Shaping a nanobody against UPF0102 protein A2V86_12675

A surface that mixes acidic, basic and oily side chains with exposed backbone poses a matching problem: every polar group that a binder strips of water needs a new partner. Such is this site on the bacterial UPF0102 protein A2V86_12675. The structures and binding outcomes here are all predictions, with no experimental measurement behind them.

Target sequence: MALRFLKKRGYHLIEKNYVCKLGEMDIIAREKDTLAFIEVKTRTSTFFGPPQLAVTSSKQRQLSKVALYYLKEKRLEDVKARFDVVAILLGQEGEEVELIRDAFDLNWP

Starting nanobody: QVQLVESGGGLVQAGDSLTLSCAASGRTFSSYAMGWFRQHPGKEREFVASIGSSGRLAYYADSVKGRFTISRDDVKNMVYLQMNSLKPEDTAVYYCAAISSPDMSRKASYYDYWGQGTQVTVSS

Backbone model:
Amino acid sequence: MALRFLKKRGYHLIEKNYVCKLGEMDIIAREKDTLAFIEVKTRTSTFFGPPQLAVTSSKQRQLSKVALYYLKEKRLEDVKARFDVVAILLGQEGEEVELIRDAFDLNWP
Amino acid sequence: QVQLVESGGGLVQAGDSLTLSCAASGRTFSSYAMGWFRQHPGKEREFVASIGSSGRLAYYADSVKGRFTISRDDVKNMVYLQMNSLKPEDTAVYYCAAISSPDMSRKASYYDYWGQGTQVTVSS
């Protein structure tokens, strides 16, 4: 579902469920000349307004470590890279999927 | 092709609440993700909040999370920013912006249309 959504947005899948010694990355994909490291988040709708989609600072650091490890392992020194979030909203009439491009910057300690 | 006009700014005291409004004109407001940015004196614009075209999902900067709420009304072509528990650090010019896409972003470079801004001043 997230992969099908991303394909419709012009993303080309490279990896799903990438795992290394530093952690995991849900999706790694390419959009044009940019490599996107993608976190998938699932939320339930609330009547108090739109739910918050932010990735915690701790998770940002973990995902940053994984992304840098991937880039070094694949020798992608000159590649544009970014972090995206795919949000899945679960409702009574099915799922709604939204995308946040450039959801956070590289967060390195 | 979209014009955005902010209103609702003003001078308030720390701890107060304030609601900013953004009136949008144009043919495709309901198809666009919307955002609020702010600019402190002498600084670059910084992200505050974004809301997707459906109005069901939003994204907030850490500095405002829990205090600010973005919403939209596609019938009235309005975007709102409810600001609670205001702090002097929230003093800035606030800009409404739109992306020619249903998808959100925190980066100003993704936003195609910008309002003129409304001043918010929070005194201690």
């Amino acid at each position: 579902m997230a992969l099908r959504f991303l394909k419709k947005r012009g993303y080309h899948l490279i990896e799903k469920n990438y795992v290394c010694k530093l952690g995991e990355m849900d999706i790694i994909a390419r959009e044009k000349d940019t490599l996107a490291f993608i976190e998938v988040k699932t939320r339930t709708s609330t009547f108090f307004g739109p739910p918050q989609l932010a990735v915690t600072s701790s998770k940002q650091r973990q995902l940053s470590k994984v992304a840098l490890y991937y880039l070094k392992e694949k020798r992608l020194e000159d590649v544009k890279a970014r972090f995206d979030v795919v949000a899945i909203l679960l409702g009574q009439e099915g799922e709604e999927v939204e995308l946040i491009r450039d959801a956070f910057d590289l967060n390195w300690p | 092709q979209v014009q955005l006009v902010e209103s609702g700014g003003g001078l308030v005291q720390a701890g107060d609440s304030l609601t900013l409004s953004c009136a949008a004109s144009g043919r495709t407001f309901s198809s666009y993700a919307m955002g609020w940015f702010r600019q402190h004196p002498g600084k670059e614009r910084e992200f505050v909040a974004s809301i997707g075209s459906s109005g069901r999902l939003a994204y907030y900067a850490d500095s405002v999370k829990g205090r600010f709420t973005i919403s939209r009304d596609d019938v009235k072509n309005m975007v709102y920013l409810q600001m609670n528990s205001l702090k002097p650090e929230d003093t800035a010019v606030y800009y409404c912006a739109a992306i020619s896409s249903p998808d959100m972003s925190r980066k100003a470079s993704y936003y195609d249309y910008w309002g003129q801004g409304t001043q918010v001043t929070v005194s201690s």

Numbering is sequential along each chain, with no antibody scheme. Every edit is to the binder, and each trial is compared with the template, the best design so far.

Trial 1 combines M104F, R106I and Y110F in CDR3. M104 pairs its backbone with target L99 and R101, R106 bonds to the target's D102–F104 backbone and D105, and Y110 hydrogen-bonds to target D102. If these edits go ahead, the template is predicted to remain the better binder. The variant has no reliable placement. Losing two polar side chains may hurt, but so may the bulk at 104.

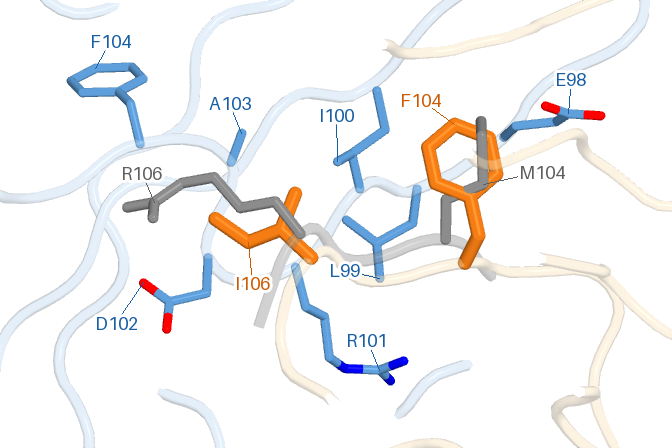
R106I and M104F by target E98–F104, with old side chains gray, new ones orange and target residues blue. Here and below, any dashes link polar atoms that lie close in one sampled model; only those that persist from model to model count as bonds in the text.

Trial 2 makes G55K in CDR2, where the glycine only grazes target P50. In a word, the prediction is neutral. The lysine finds no lasting partner and probably points into solvent.

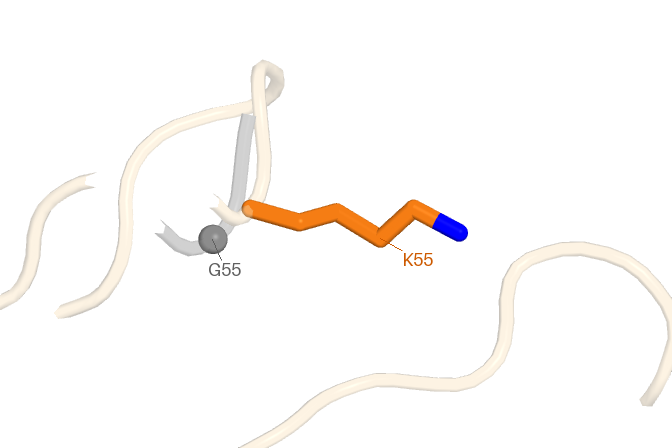
G55K, with no target residue near enough to draw.

Trial 3 makes R56D, D103K and Y110Q. R56 in CDR2 forms a salt bridge with target E96, D103 in CDR3 bridges to target R9 and R101, and Y110 bonds to target D102. The variant is predicted to perform worse than the template. Its position is uncertain, plausibly because two charge reversals turn attraction into repulsion.

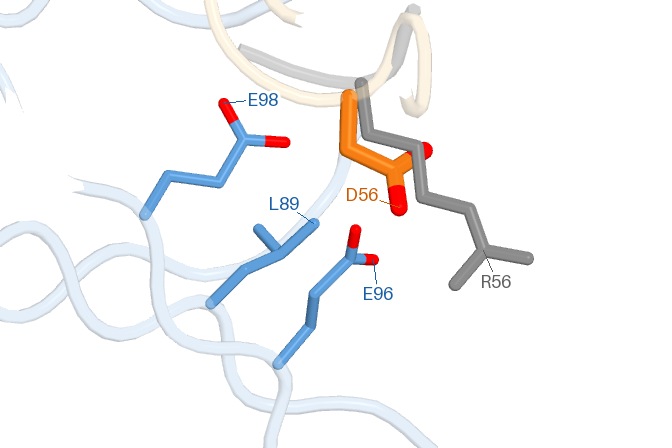
R56D laid onto the template's pose, by target L89, E96 and E98.

Trial 4 tests S105T, at a CDR3 serine that hydrogen-bonds to the backbone of target R101. Predicted binding holds. Threonine keeps the bond and also leans against R101, without evident benefit, so the template retains serine.

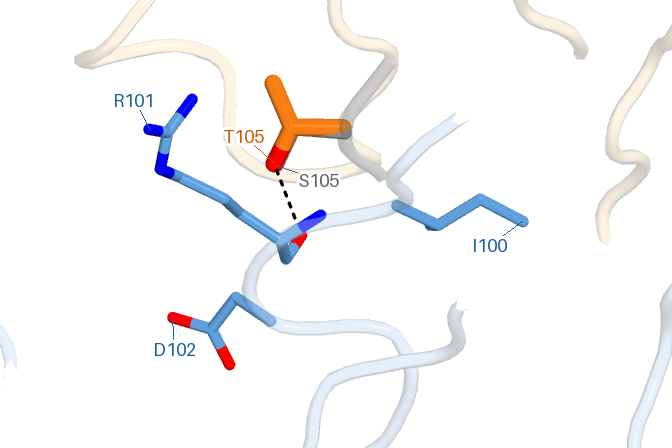
S105T beside target I100, R101 and D102.

Trial 5 joins S54R, M104L and S105T. S54 in CDR2 hydrogen-bonds to target E96 and E98, while M104 and S105 follow the target's L99–R101 strand. The binder's modelled hold is essentially unchanged. R54 trades the serine's bonds for a salt bridge to E96, and L104 and T105 preserve the strand contacts. Binder L57 gains target A87 but loses P51, and binder Y59 loses target A54. These changes may simply cancel.

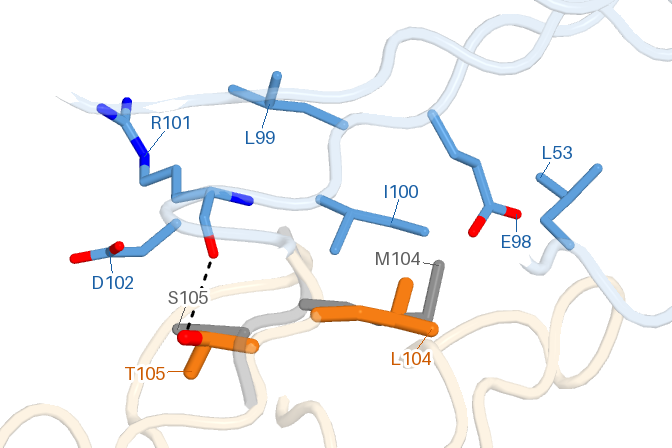
M104L and S105T by target L53 and E98–D102.

Trial 6 makes G52L, L57A and Y59E in CDR2. G52 brushes target E98, L57 rests on target P51, L53 and E98, and Y59 covers target L53, A54, I100 and A103. With these edits, the template is expected to stay the better binder. No dependable complex emerges. Shrinking the leucine and charging the tyrosine's position probably spoil an oily patch, though the new bulk at 52 could contribute.

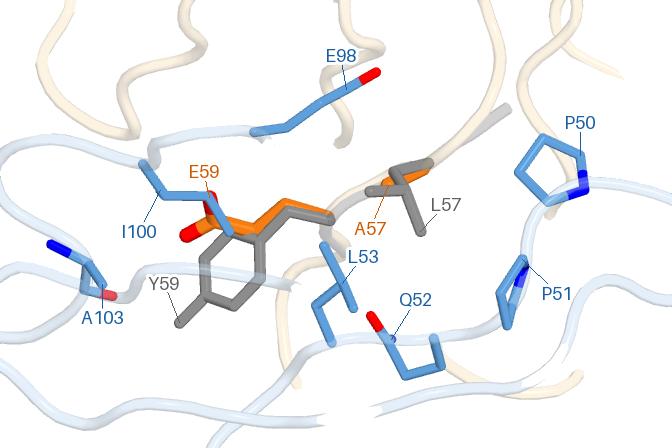
Y59E and L57A laid onto the template's pose, by target P50–L53, I100 and A103.

Trial 7 brings together S54R, R56I and A58R. S54 and R56 both engage target E96, and A58 lies against target P50. The one-word forecast is worse. The variant's contacts cannot be trusted. Since R54 is accommodated in trial 5, the lost charge at 56 or the long side chain at 58 is the likelier cause.

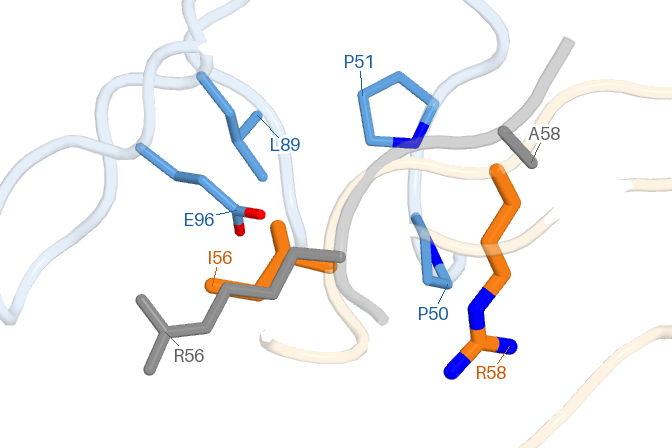
R56I and A58R near target P50, P51, L89 and E96.

Trial 8 makes K107H, at a CDR3 lysine that touches target D102 and forms a salt bridge with target D105. The variant is predicted to bind less well than the template. It has no convincing pose, but histidine is shorter and mostly uncharged at neutral pH, so it probably cannot sustain the bridge.

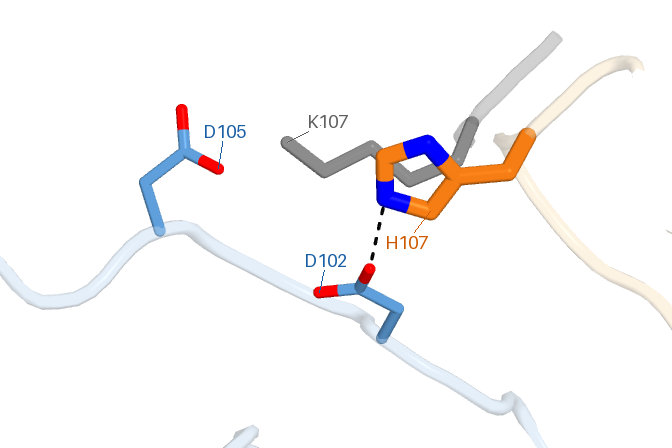
K107H beside target D102 and D105.

Trial 9 tests S54N, changing the serine that bonds to target E96 and E98. Computed binding stays level. Asparagine keeps both bonds and adds contact with E98, suggesting that either small hydrogen-bond donor serves. The template keeps serine.

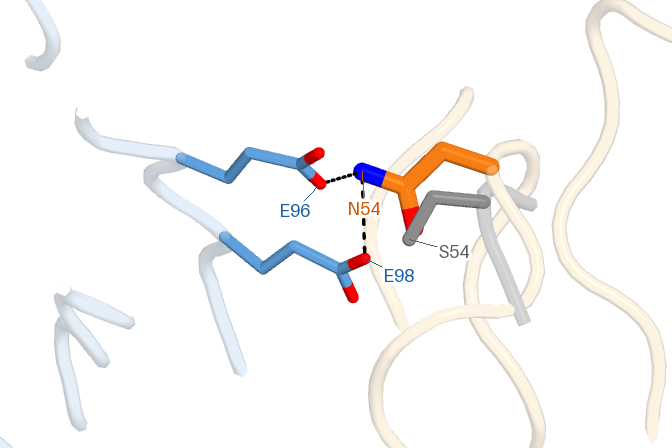
S54N beside target E96 and E98.

Trial 10 combines G55F, A58V and Y59F. G55 and A58 sit by target P50, and Y59 hydrogen-bonds to the backbone of target A103. The predicted hold loosens, and the binder's position becomes unclear. Phenylalanine lacks tyrosine's hydroxyl and the other edits add bulk, but their effects cannot be separated.

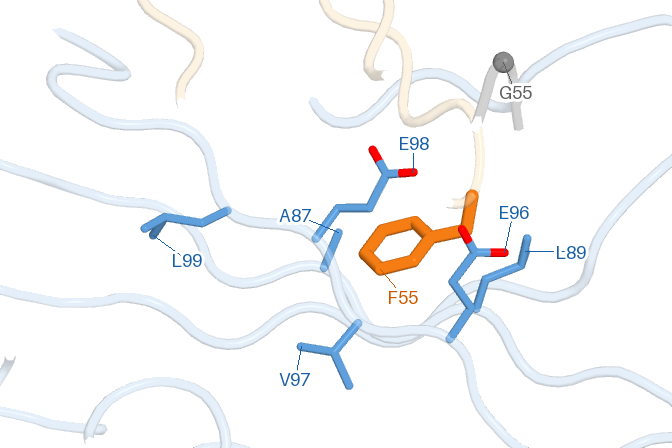
G55F laid onto the template's pose, by target A87, L89 and E96–L99.

Trial 11 makes A58K alone, at the alanine against target P50. If it goes ahead, the template is predicted to be the stronger binder. No clear pose results. Arginine and valine here also appear in poorer variants, so the position may have little spare room.

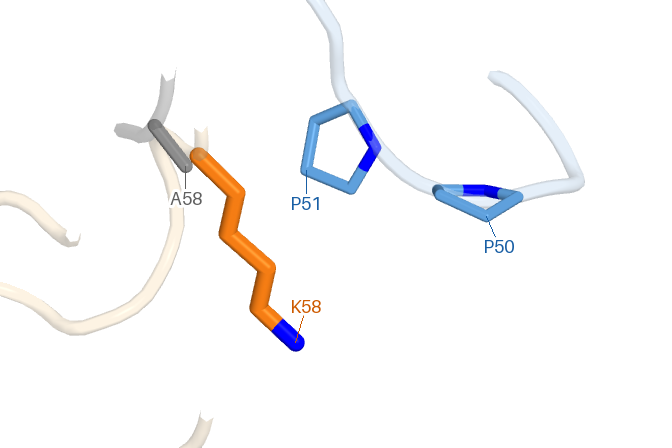
A58K beside target P50 and P51.

Trial 12 makes R56K, where arginine lies against target L89 and bridges to target E96. Summed up in a word, the prediction is better. Lysine keeps both interactions, so the contacts do not explain the gain; its slimmer tip may fit more easily. This variant becomes the template.

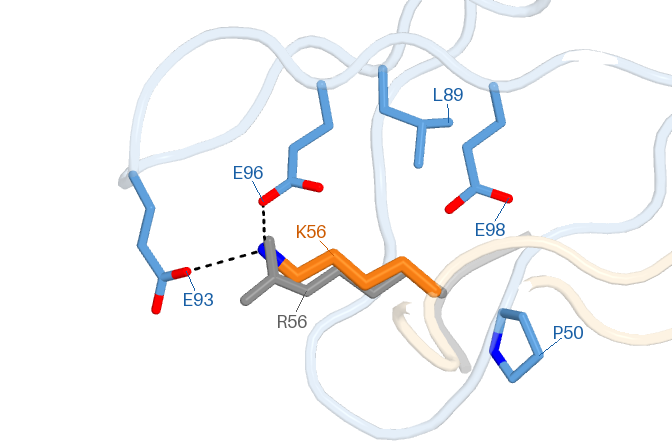
R56K among target P50, L89, E93, E96 and E98.

Trial 13 tests D103E. The aspartate touches target L99 and bridges to target R9 and R101. The variant is predicted to perform far worse than the template and cannot be placed reliably. The charge is the same, so the extra methylene probably pushes the carboxylate out of register with the arginines.

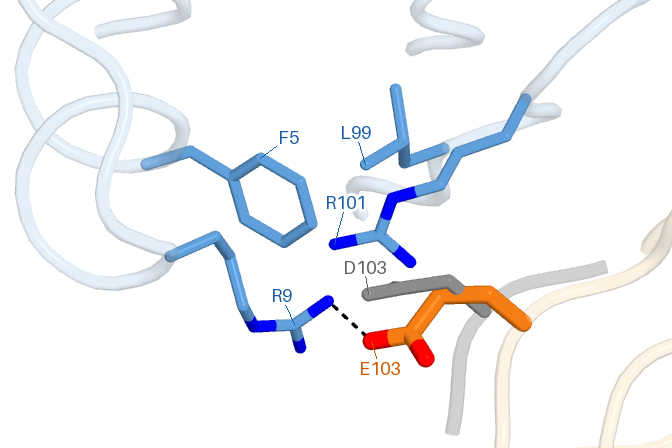
D103E among target F5, R9, L99 and R101.

Trial 14 makes K56T, S105T and R106N. K56 bridges to target E96, S105 bonds to the backbone of target R101, and R106 engages the target's D102–D105 loop. Predicted binding worsens, with no trustworthy pose. As S105T is harmless alone in trial 4, suspicion falls on the shorter, uncharged side chains at 56 and 106.

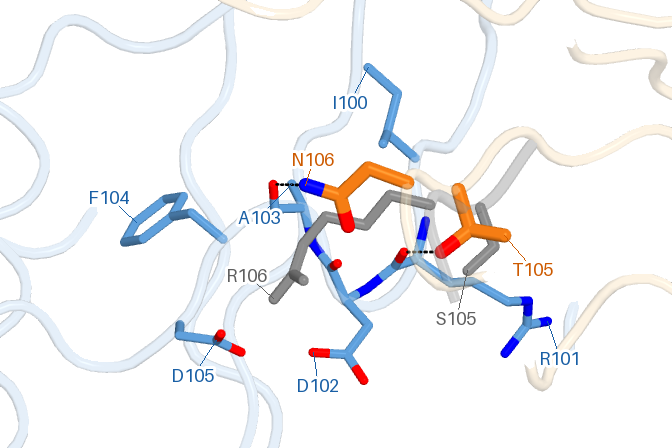
R106N and S105T along target I100–D105.

Trial 15 combines I99Q, S100D and R106H in CDR3. Binder I99 and S100 have no persistent target contact, while R106 lies along target D102–F104 and bridges to D105. The modelled hold tightens greatly, and all three edits enter the template.

Binder Q99 and D100 still make no lasting contact. H106 stays against the loop, pairs its backbone with target D102 and hydrogen-bonds to target D105. In the framework, binder Y60 gains a backbone bond to target L53, and binder D62 reaches target T56 and S57. Binder A58 slips off target P50, and binder D103 stops packing against target R9 but keeps that salt bridge. The nanobody seems to reseat itself, perhaps through a reshaped CDR3, and no single edit can take the credit.

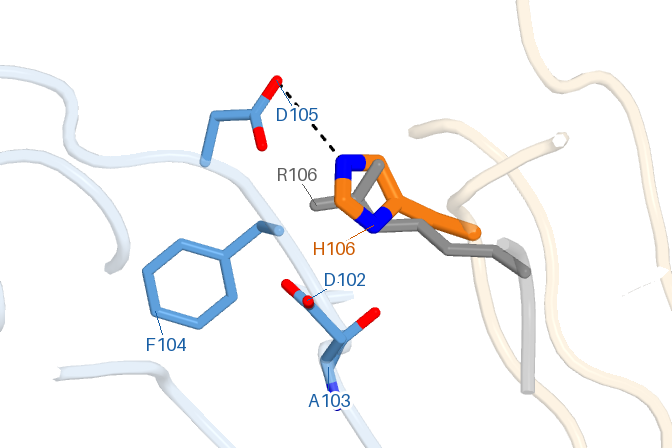
R106H beside target D102, A103, F104 and D105.

Trial 16 makes D103S, S105R and H106N. D103 bridges to target R9 and R101, S105 now bonds to the backbones of target R101 and D102, and H106 lines the target's D102–D105 loop. With these edits, the template is predicted to be by far the better binder. The complex is unresolved, plausibly because an acid, a small hydroxyl and a ring vanish together.

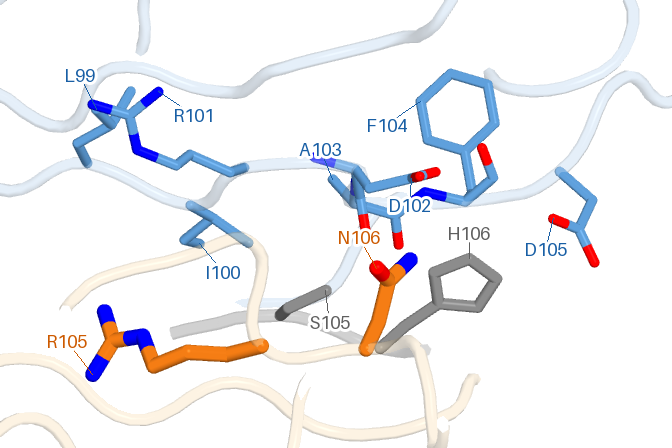
H106N and S105R laid onto the template's pose, by target L99–D105.

Trial 17 tests M104I. The methionine rests on target I100 and pairs its backbone with target L99 and R101. The short verdict from the prediction is far worse, with no credible pose. Leucine preserves these contacts in trial 5, on an earlier template, so isoleucine's branch next to the backbone may be what disturbs the fit.

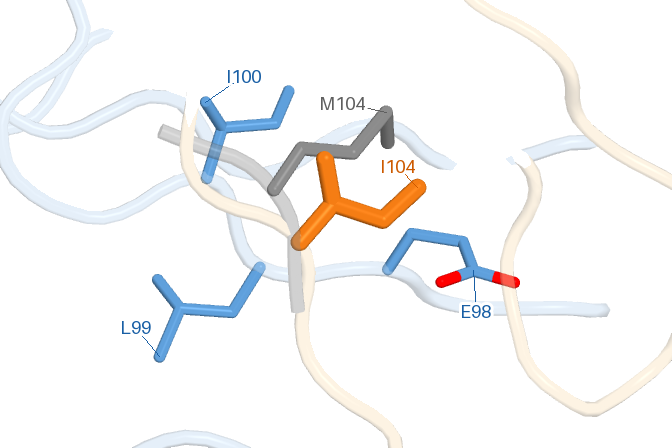
M104I beside target E98, L99 and I100.

Trial 18 returns to S105T, at the serine bonded to the backbones of target R101 and D102. The variant is predicted to perform better than the template and replaces it. Threonine keeps both bonds, and binder D103 now also nestles against target R101. The added methyl may steady the loop as it now sits, which would explain why the same edit is neutral in trial 4.

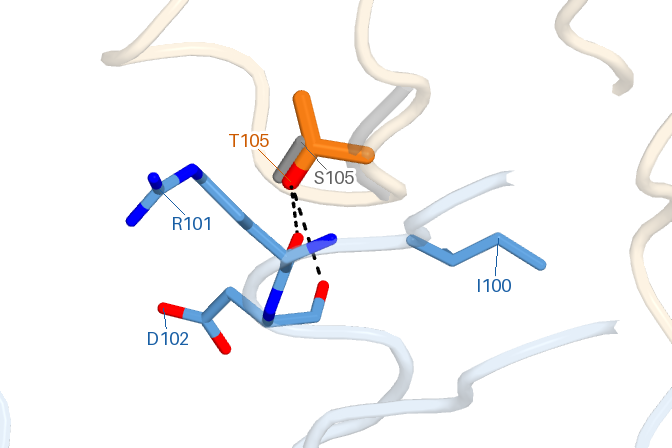
S105T next to target I100, R101 and D102.

The best design carries R56K, I99Q, S100D, S105T and R106H. It is predicted to bind far better than the starting nanobody, although its modelled interface is only moderately certain.

Final sequence: QVQLVESGGGLVQAGDSLTLSCAASGRTFSSYAMGWFRQHPGKEREFVASIGSSGKLAYYADSVKGRFTISRDDVKNMVYLQMNSLKPEDTAVYYCAAQDSPDMTHKASYYDYWGQGTQVTVSS

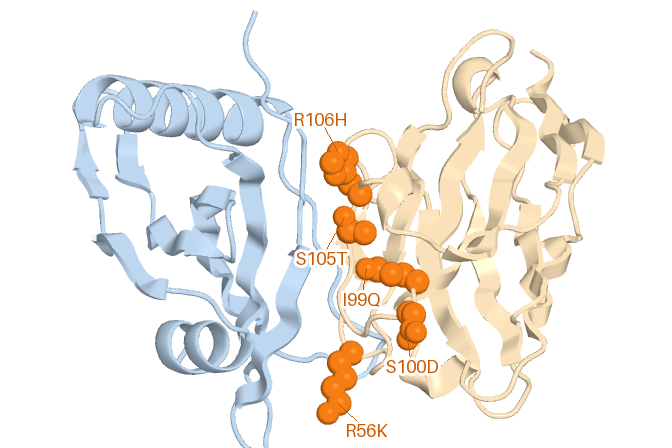
The final complex, with the target pale blue, the binder pale orange and the changed side chains as orange spheres.

The predictions favor a CDR3 that fits closely along the target's L99–D105 stretch. That means aspartate at binder position 103 for target R9 and R101, methionine or perhaps leucine at 104, threonine at 105, and lysine at 107 for target D105. Histidine at 106 is favored in company with binder Q99 and D100, and binder Y110 supplies a hydrogen bond to target D102.

In CDR2, they favor lysine at 56 for target E96, a hydrogen-bond donor at 54, and alanine at 58. Binder L57 and Y59 cover the oily patch around target L53, with framework Y60 and D62 extending the interface, though none of these is tested alone.

The predictions discourage glutamate at binder position 103, isoleucine at 104, histidine at 107 and lysine at 58, and, from combined edits only, charge reversals at 56 and 103. Length and branching appear to matter here as much as charge, so even a conservative edit needs testing on the current template.